Designing a minibinder for a SnoaL-like domain protein

A loop aspartate, offering both its backbone and its charged side chain, stands out in a phenylalanine-rich site on the SnoaL-like domain protein of Gimesia aquarii. Every structure and binding outcome here is a computed prediction, with no affinity measurement behind it.

Target: MTNRDLTLCFIERFCAGDVEGLVSILAENLQFRGPFHQFESREGYLTCLRHDPPVPSQFQVVSITESEDQVAVFFEYQKSNESVLIAQLFKCFDNQITEILLVFDGRGFVPD

Starting 77-residue minibinder: QPPRRPSPATLRQIRDDLDSGSPAGRVRRRAKFFLGGEASVIARRVAAYYQRRMNLSEEAAEELAERLREEFRAAAQ

Predicted starting complex, target first:
């Protein structure tokens, strides 16, 4: 499985709400950073997702760029007639994702 | 001592505010875009916003956060 296929598999399973389907493609020592959370293990990340599972949604890939062990993905996260643009940078090793950097505009998600 | 639970009157005020154009109302209307793992932390931030404005106890704010988490998750359906 290419690194590109691995990251698309992640986004597809995430957007389908298939949290348990993520276990095999995430490294045990996963490092995750996002606007609201940081995790230093797969277990920390999956515990969080099991508590607040993704609601099934559609997505549209805008761009994928690969270089060495990294894949950068820009995609639209789609709900009804609206969407949010999301960027993720993945690092991959041995057919698993070892790092995820999640970027999106979170300003409308807090009451300020 | 503030009550350990939010009163029915307080909950009605919060409901009216969430249905308005307030800062928290705008967050509530964006809940459909919350990614997995975010509803709980965002609900805690909105509960803290109301805790400050309505002088809620820690316990009442925690209950409000859980109510908001459930609502935000339902809005994403």
């Amino acid at each position: 499985m290419t690194n590109r296929d691995l990251t698309l598999c992640f986004i597809e399973r995430f957007c389908a709400g298939d949290v348990e389907g993520l276990v095999s493609i995430l490294a045990e020592n996963l490092q995750f950073r996002g606007p609201f959370h940081q995790f230093e293990s797969r277990e920390g990340y999956l515990t969080c997702l099991r508590h607040d599972p993704p609601v099934p949604s559609q997505f549209q890939v805008v761009s994928i760029t690969e270089s060495e062990d990294q894949v950068a993905v820009f995609f639209e996260y789609q709900k009804s007639n609206e969407s949010v643009l999301i960027a993720q940078l993945f690092k991959c090793f041995d057919n698993q994702i070892t790092e995820i950097l999640l970027v999106f505009d979170g300003r409308g998600f807090v009451p300020d | 001592q503030p009550p350990r639970r939010p009163s029915p009157a307080t909950l009605r005020q919060i409901r009216d505010d969430l249905d308005s154009g307030s800062p928290a109302g705008r967050v509530r209307r964006r809940a459909k875009f919350f990614l997995g793992g975010e509803a709980s932390v965002i609900a805690r931030r909105v509960a803290a916003y109301y805790q400050r404005r309505m002088n809620l106890s820690e316990e009442a704010a925690e209950e409000l956060a859980e109510r908001l988490r459930e609502e935000f998750r339902a809005a994403a359906q």

Each variant is made from, and compared with, the best design so far, called the incumbent. Substitutions are always in the binder and carry forward only when their variant becomes the incumbent.

1. Q: Binder F34 touches target F109, L35 touches target F14, Y77, L102 and F104, and E38 touches target F36 and F104. What are F34M, L35P and E38R likely to do to binding?

A: Likely diminish it. M34 adds contacts and R38 shifts to target H37 and D52, but P35 gives up target F14 and L102. Proline may fill this hydrophobic pocket poorly and distort the binder's loop.

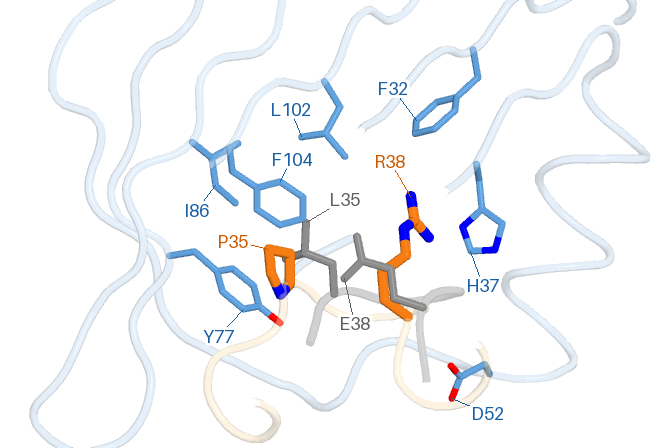
L35P and E38R near target H37, D52, Y77 and F104, with old side chains gray, new ones orange and target residues blue. Throughout, dashed lines are the polar contacts of just the one model drawn; the text counts only contacts that most of the models share.

2. Q: In helix 2, binder F33 lies against target K79, E82, S83 and V84; in helix 3, E38 meets target F36 and F104. If you tried F33L and E38Q, what would you anticipate?

A: Essentially no change in predicted binding. L33 keeps target E82 and S83, while Q38 trades its packing for a backbone hydrogen bond to target D52, perhaps offsetting the losses. The incumbent stays.

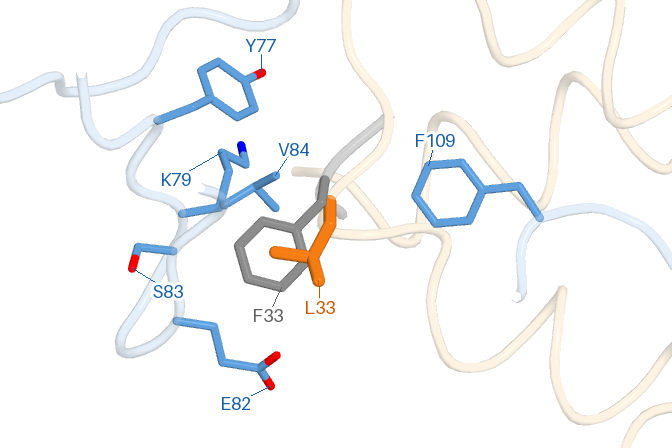
F33L beside target K79, E82, S83 and V84.

3. Q: Binder F33 rests on target K79 and E82 through V84, V46 on target P111, and A76 on target V55 and K79. True or false: F33Y, V46Y and A76S would favor binding.

A: False; they are predicted to disfavor it. The tyrosines hydrogen-bond to target E82 and V110, but S76 leaves target V55, and binder P23 and V27 leave target P111. The new bonds may not repay the lost packing.

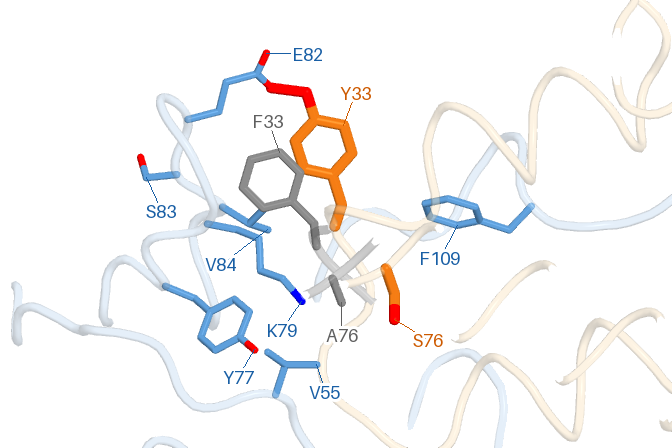
F33Y and A76S with target V55, K79, E82 and V84.

4. Q: Binder K32 forms a salt bridge with target E82, G37 hydrogen-bonds through its backbone to target H37 and D52, and Q77 grazes target V55. Do K32D, G37W and Q77N impair binding?

A: Yes, modelled binding is impaired. The salt bridge and those hydrogen bonds vanish. W37 reaches target F14, P54 and L102, apparently crowding binder L35, which loses target Y77, L102 and F104.

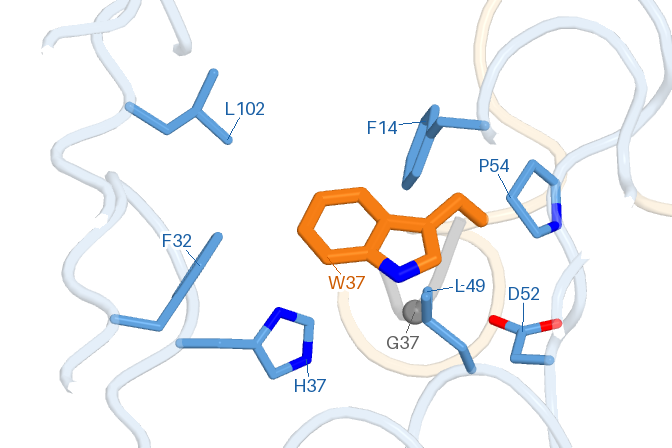
G37W among target F14, H37, D52, P54 and L102.

5. Q: Binder Q13 has no lasting target contact, F33 covers target K79 and E82 through V84, and R45 leans on target F36 and V110. Tell me whether Q13R, F33L and R45Y affect binding.

A: They seem to: predicted binding improves, making this the incumbent. L33 touches target E82 and V84, and binder Y45 keeps the arginine's partners. An aromatic ring plausibly suits that nonpolar patch better than a charge, though its contribution is not isolated.

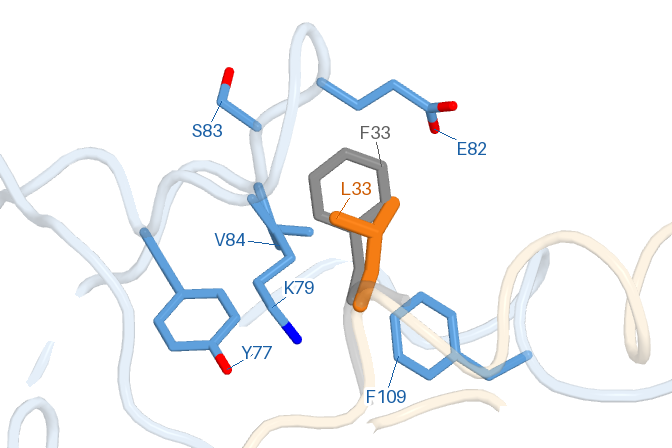
F33L with target E82, V84 and F109.

6. Q: Along helix 3, binder E38 touches target F36, and Y49 touches target P111. What are E38M and Y49W likely to do to binding?

A: Likely diminish it. M38 adds target F104 and F109, W49 stays on target P111, and the salt bridge to target E82 passes from binder K32 to R30. These contacts do not explain the decline.

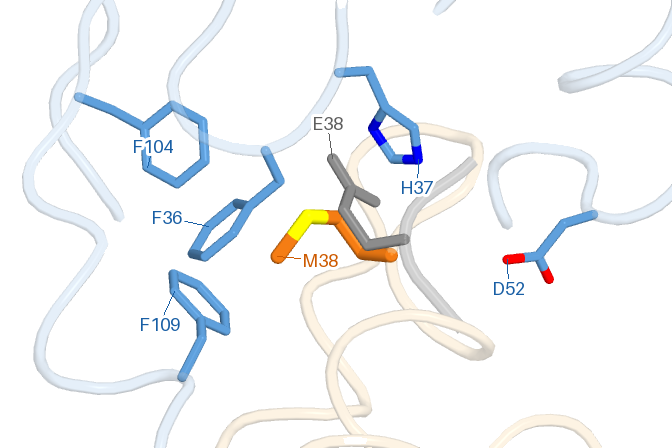
E38M near target F36, D52, F104 and F109.

7. Q: The binder's loop residue G37 bonds to target H37 and D52, while R52, in helix 3, has no regular partner. What would you anticipate from G37K and R52Y?

A: A large predicted decline. No reliable bound arrangement emerges, so new contacts cannot be assigned. Lysine may simply not fit where glycine brings the backbones together.

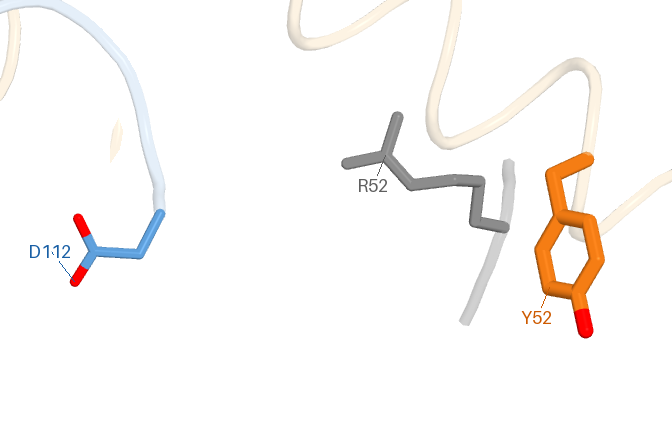
R52Y near target D112, with the variant laid onto the earlier design's pose.

8. Q: Binder P23 touches target P111 and D112, G37 bonds to target H37 and D52, and A76's backbone bonds to target K79. True or false: P23Y, G37S and A76K would favor binding.

A: False; computed binding is far worse, and the binder cannot be placed with confidence. Even serine may be too large at position 37, although either other substitution could be responsible.

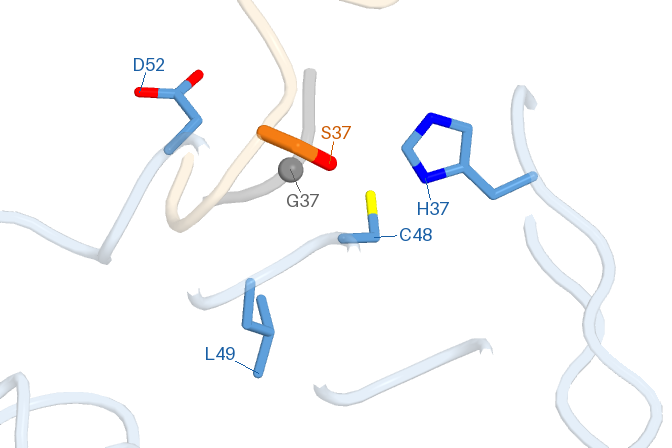
G37S with target H37, C48, L49 and D52.

9. Q: Binder E38 rests on target F36, S40 hydrogen-bonds to target D52 through backbone and side chain, and A76 bonds to target K79. Do E38A, S40A and A76M impair binding?

A: Yes, severely in the prediction, which leaves the binder's position uncertain. Removing the serine hydroxyl may undermine the polar network around target D52.

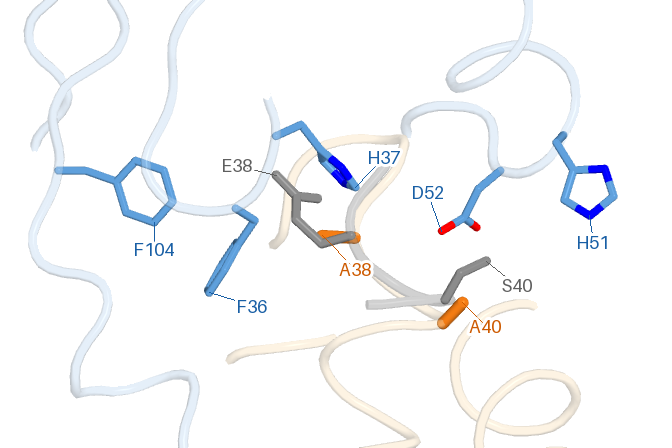
E38A and S40A near target F36, H51 and D52.

10. Q: Binder V46 touches target P111, while R69, in helix 4, lies against target H51 and pairs with target D52's charge. Tell me whether V46W and R69H affect binding.

A: They seem to: modelled binding improves, giving a new incumbent. W46 covers target V110 and P111, taking over from binder P23 and V27, and hydrogen-bonds to target F109's backbone. H69 keeps target H51 and hydrogen-bonds to target D52. Tryptophan's broad ring and NH donor may explain the gain.

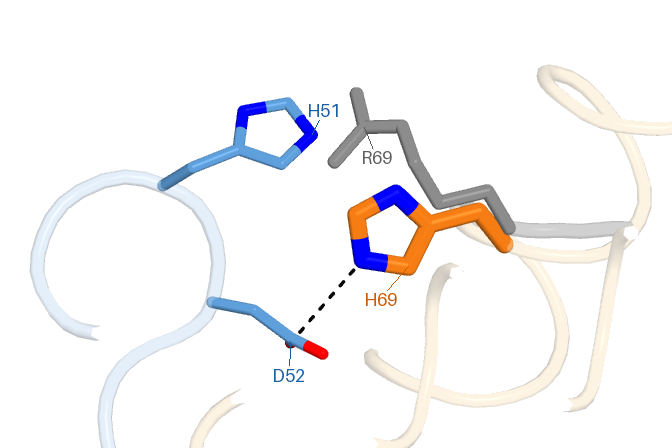
R69H beside target H51 and D52.

11. Q: Binder G37 bonds to target H37 and D52, and R73 forms a salt bridge with that aspartate. What are G37F and R73K likely to do to binding?

A: Likely diminish it greatly. F37 gains packing, including target F32, F39 and L49, but loses the hydrogen bond to target H37. K73 touches target D52 without a salt bridge. Added bulk seems a poor exchange for these polar links.

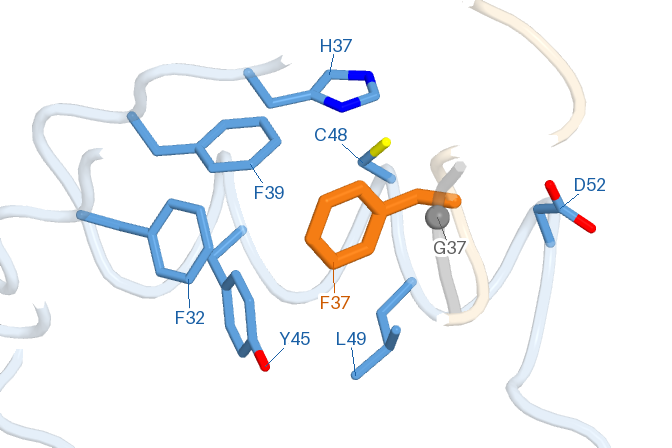
G37F among target F32, H37, F39, L49 and D52.

12. Q: Binder W46 engages target F109, V110 and P111, whereas A75 makes no sustained contact. If you tried W46V and A75L, what would you anticipate?

A: A steep decline in expected binding. V46 reaches only target P111, and L75 finds no partner. Binder P23 and V27 regain their earlier contacts, but L35 loses target L102 and R30 its salt bridge. This supports tryptophan's value, without clearing A75L.

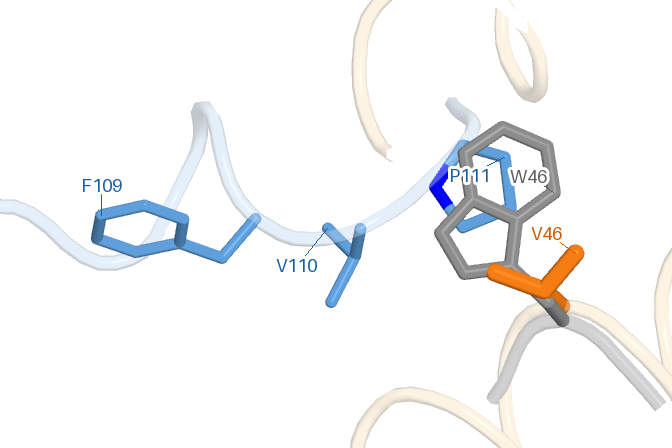
W46V against target F109, V110 and P111.

13. Q: In helix 2, binder V27 touches target F109, K32 touches target K79, and L33 spans target E82, S83, V84 and F109. True or false: V27F, K32R and L33N would favor binding.

A: False; they are predicted to disfavor it strongly. F27 keeps its partner and R32 only brushes target K79. N33 hydrogen-bonds to target E82 but abandons the rest, suggesting that a small polar side chain cannot replace leucine's packing.

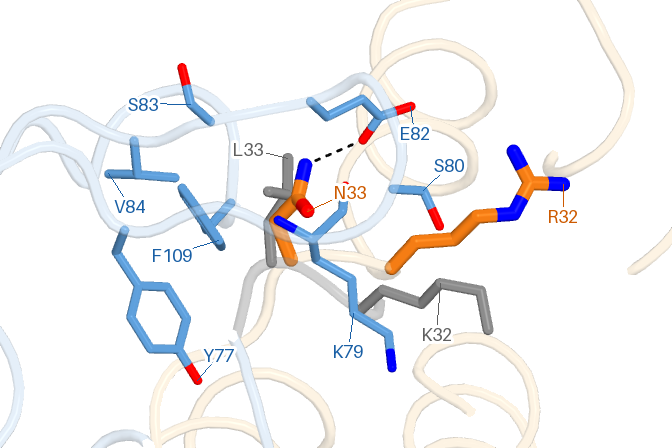
L33N and K32R near target K79, E82, V84 and F109.

14. Q: Binder K32 lies on target K79, G37 bonds to target H37 and D52, and Q77 lacks a stable partner. Do K32R, G37L and Q77N impair binding?

A: Yes, predicted binding falls sharply. R32 hydrogen-bonds to target S80, and N77 skims target V55. L37 presses against target H37 and L49 but forfeits the histidine hydrogen bond, again suggesting that a side chain here disturbs the fit.

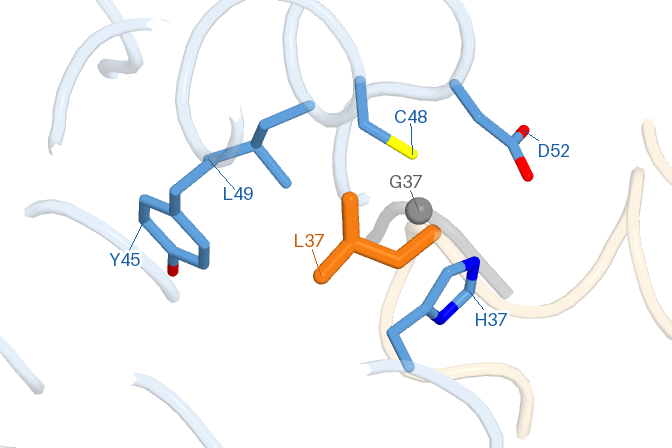
G37L with target H37, L49 and D52.

15. Q: Binder T10, in helix 1, has no persistent contact, E38 touches target F36 and F104, and H69 engages target H51 and D52. Tell me whether T10I, E38M and H69R affect binding.

A: They seem to: computed binding improves, and this becomes the incumbent. I10 remains unengaged, M38 adds target F109, and R69 hydrogen-bonds to target H51 and restores the salt bridge to target D52. Methionine plausibly suits the aromatic cluster, but E38M also appeared in a losing variant, and R69 was replaced in a winning one, so context probably matters.

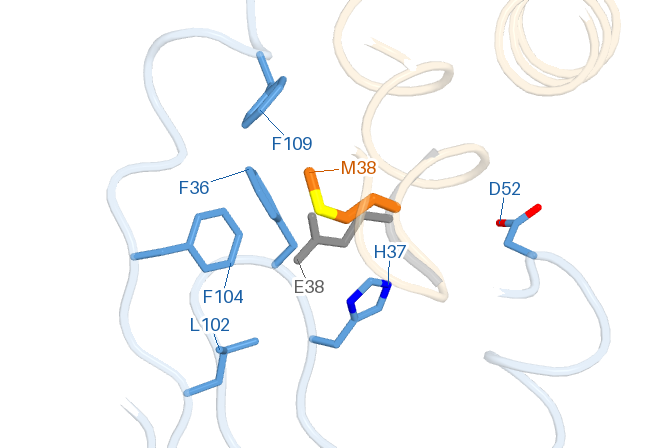
E38M among target F36, F104 and F109.

16. Q: Binder L35 nestles among target F14, Y77, I86, L102 and F104, while G36 lightly contacts target F14, L49 and D52 through P54. What are L35F and G36Q likely to do to binding?

A: Likely diminish it greatly. F35 loses target F104, and Q36 lies against target D52, P53 and P54. The larger side chains may overfill the space available to this loop.

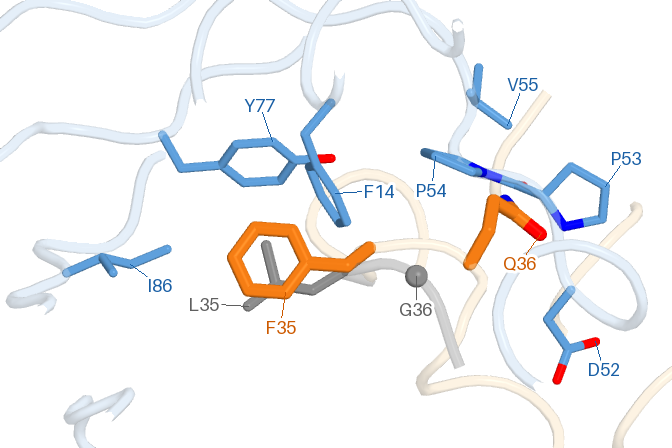
L35F and G36Q near target F14, D52, P54, Y77 and I86.

The best design overall is variant 15, predicted to bind far better than the start. It carries T10I, Q13R, F33L, E38M, R45Y and V46W, with position 69 back to arginine.

Final sequence: QPPRRPSPAILRRIRDDLDSGSPAGRVRRRAKLFLGGMASVIARYWAAYYQRRMNLSEEAAEELAERLREEFRAAAQ

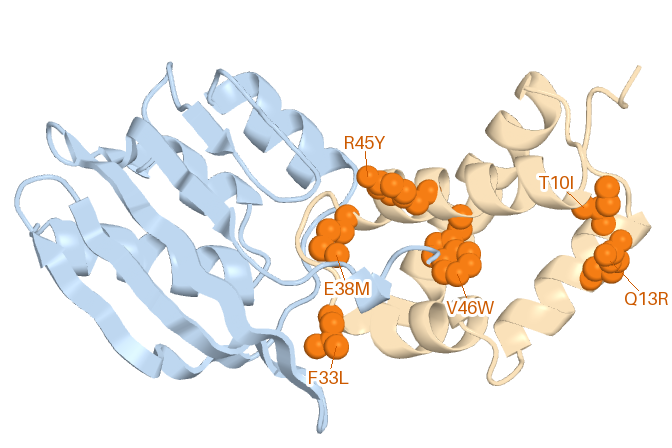
The final complex, with the target pale blue, the binder pale orange and side chains that differ from the start as orange spheres.

For this target, the predictions favor a compact binder loop: L35 in the hydrophobic pocket, glycine at 36, and G37 bonding through its backbone to target H37 and D52. Around target H51 and D52, they favor hydrogen-bond donors and positive charge, supplied by binder S40 and R69, though histidine also serves at 69.

Elsewhere they favor hydrophobic packing: binder L33 on target V84, M38 among target F36, F104 and F109, and aromatic binder Y45, W46 and Y49 along target V110 and P111, with tryptophan also donating a hydrogen bond to the target's backbone.

They argue against replacing binder G37, putting proline or phenylalanine at 35, enlarging 36, placing asparagine at 33, removing the hydroxyl at 40, or shrinking W46 to valine. Because every variant combines substitutions, each of these preferences remains an inference.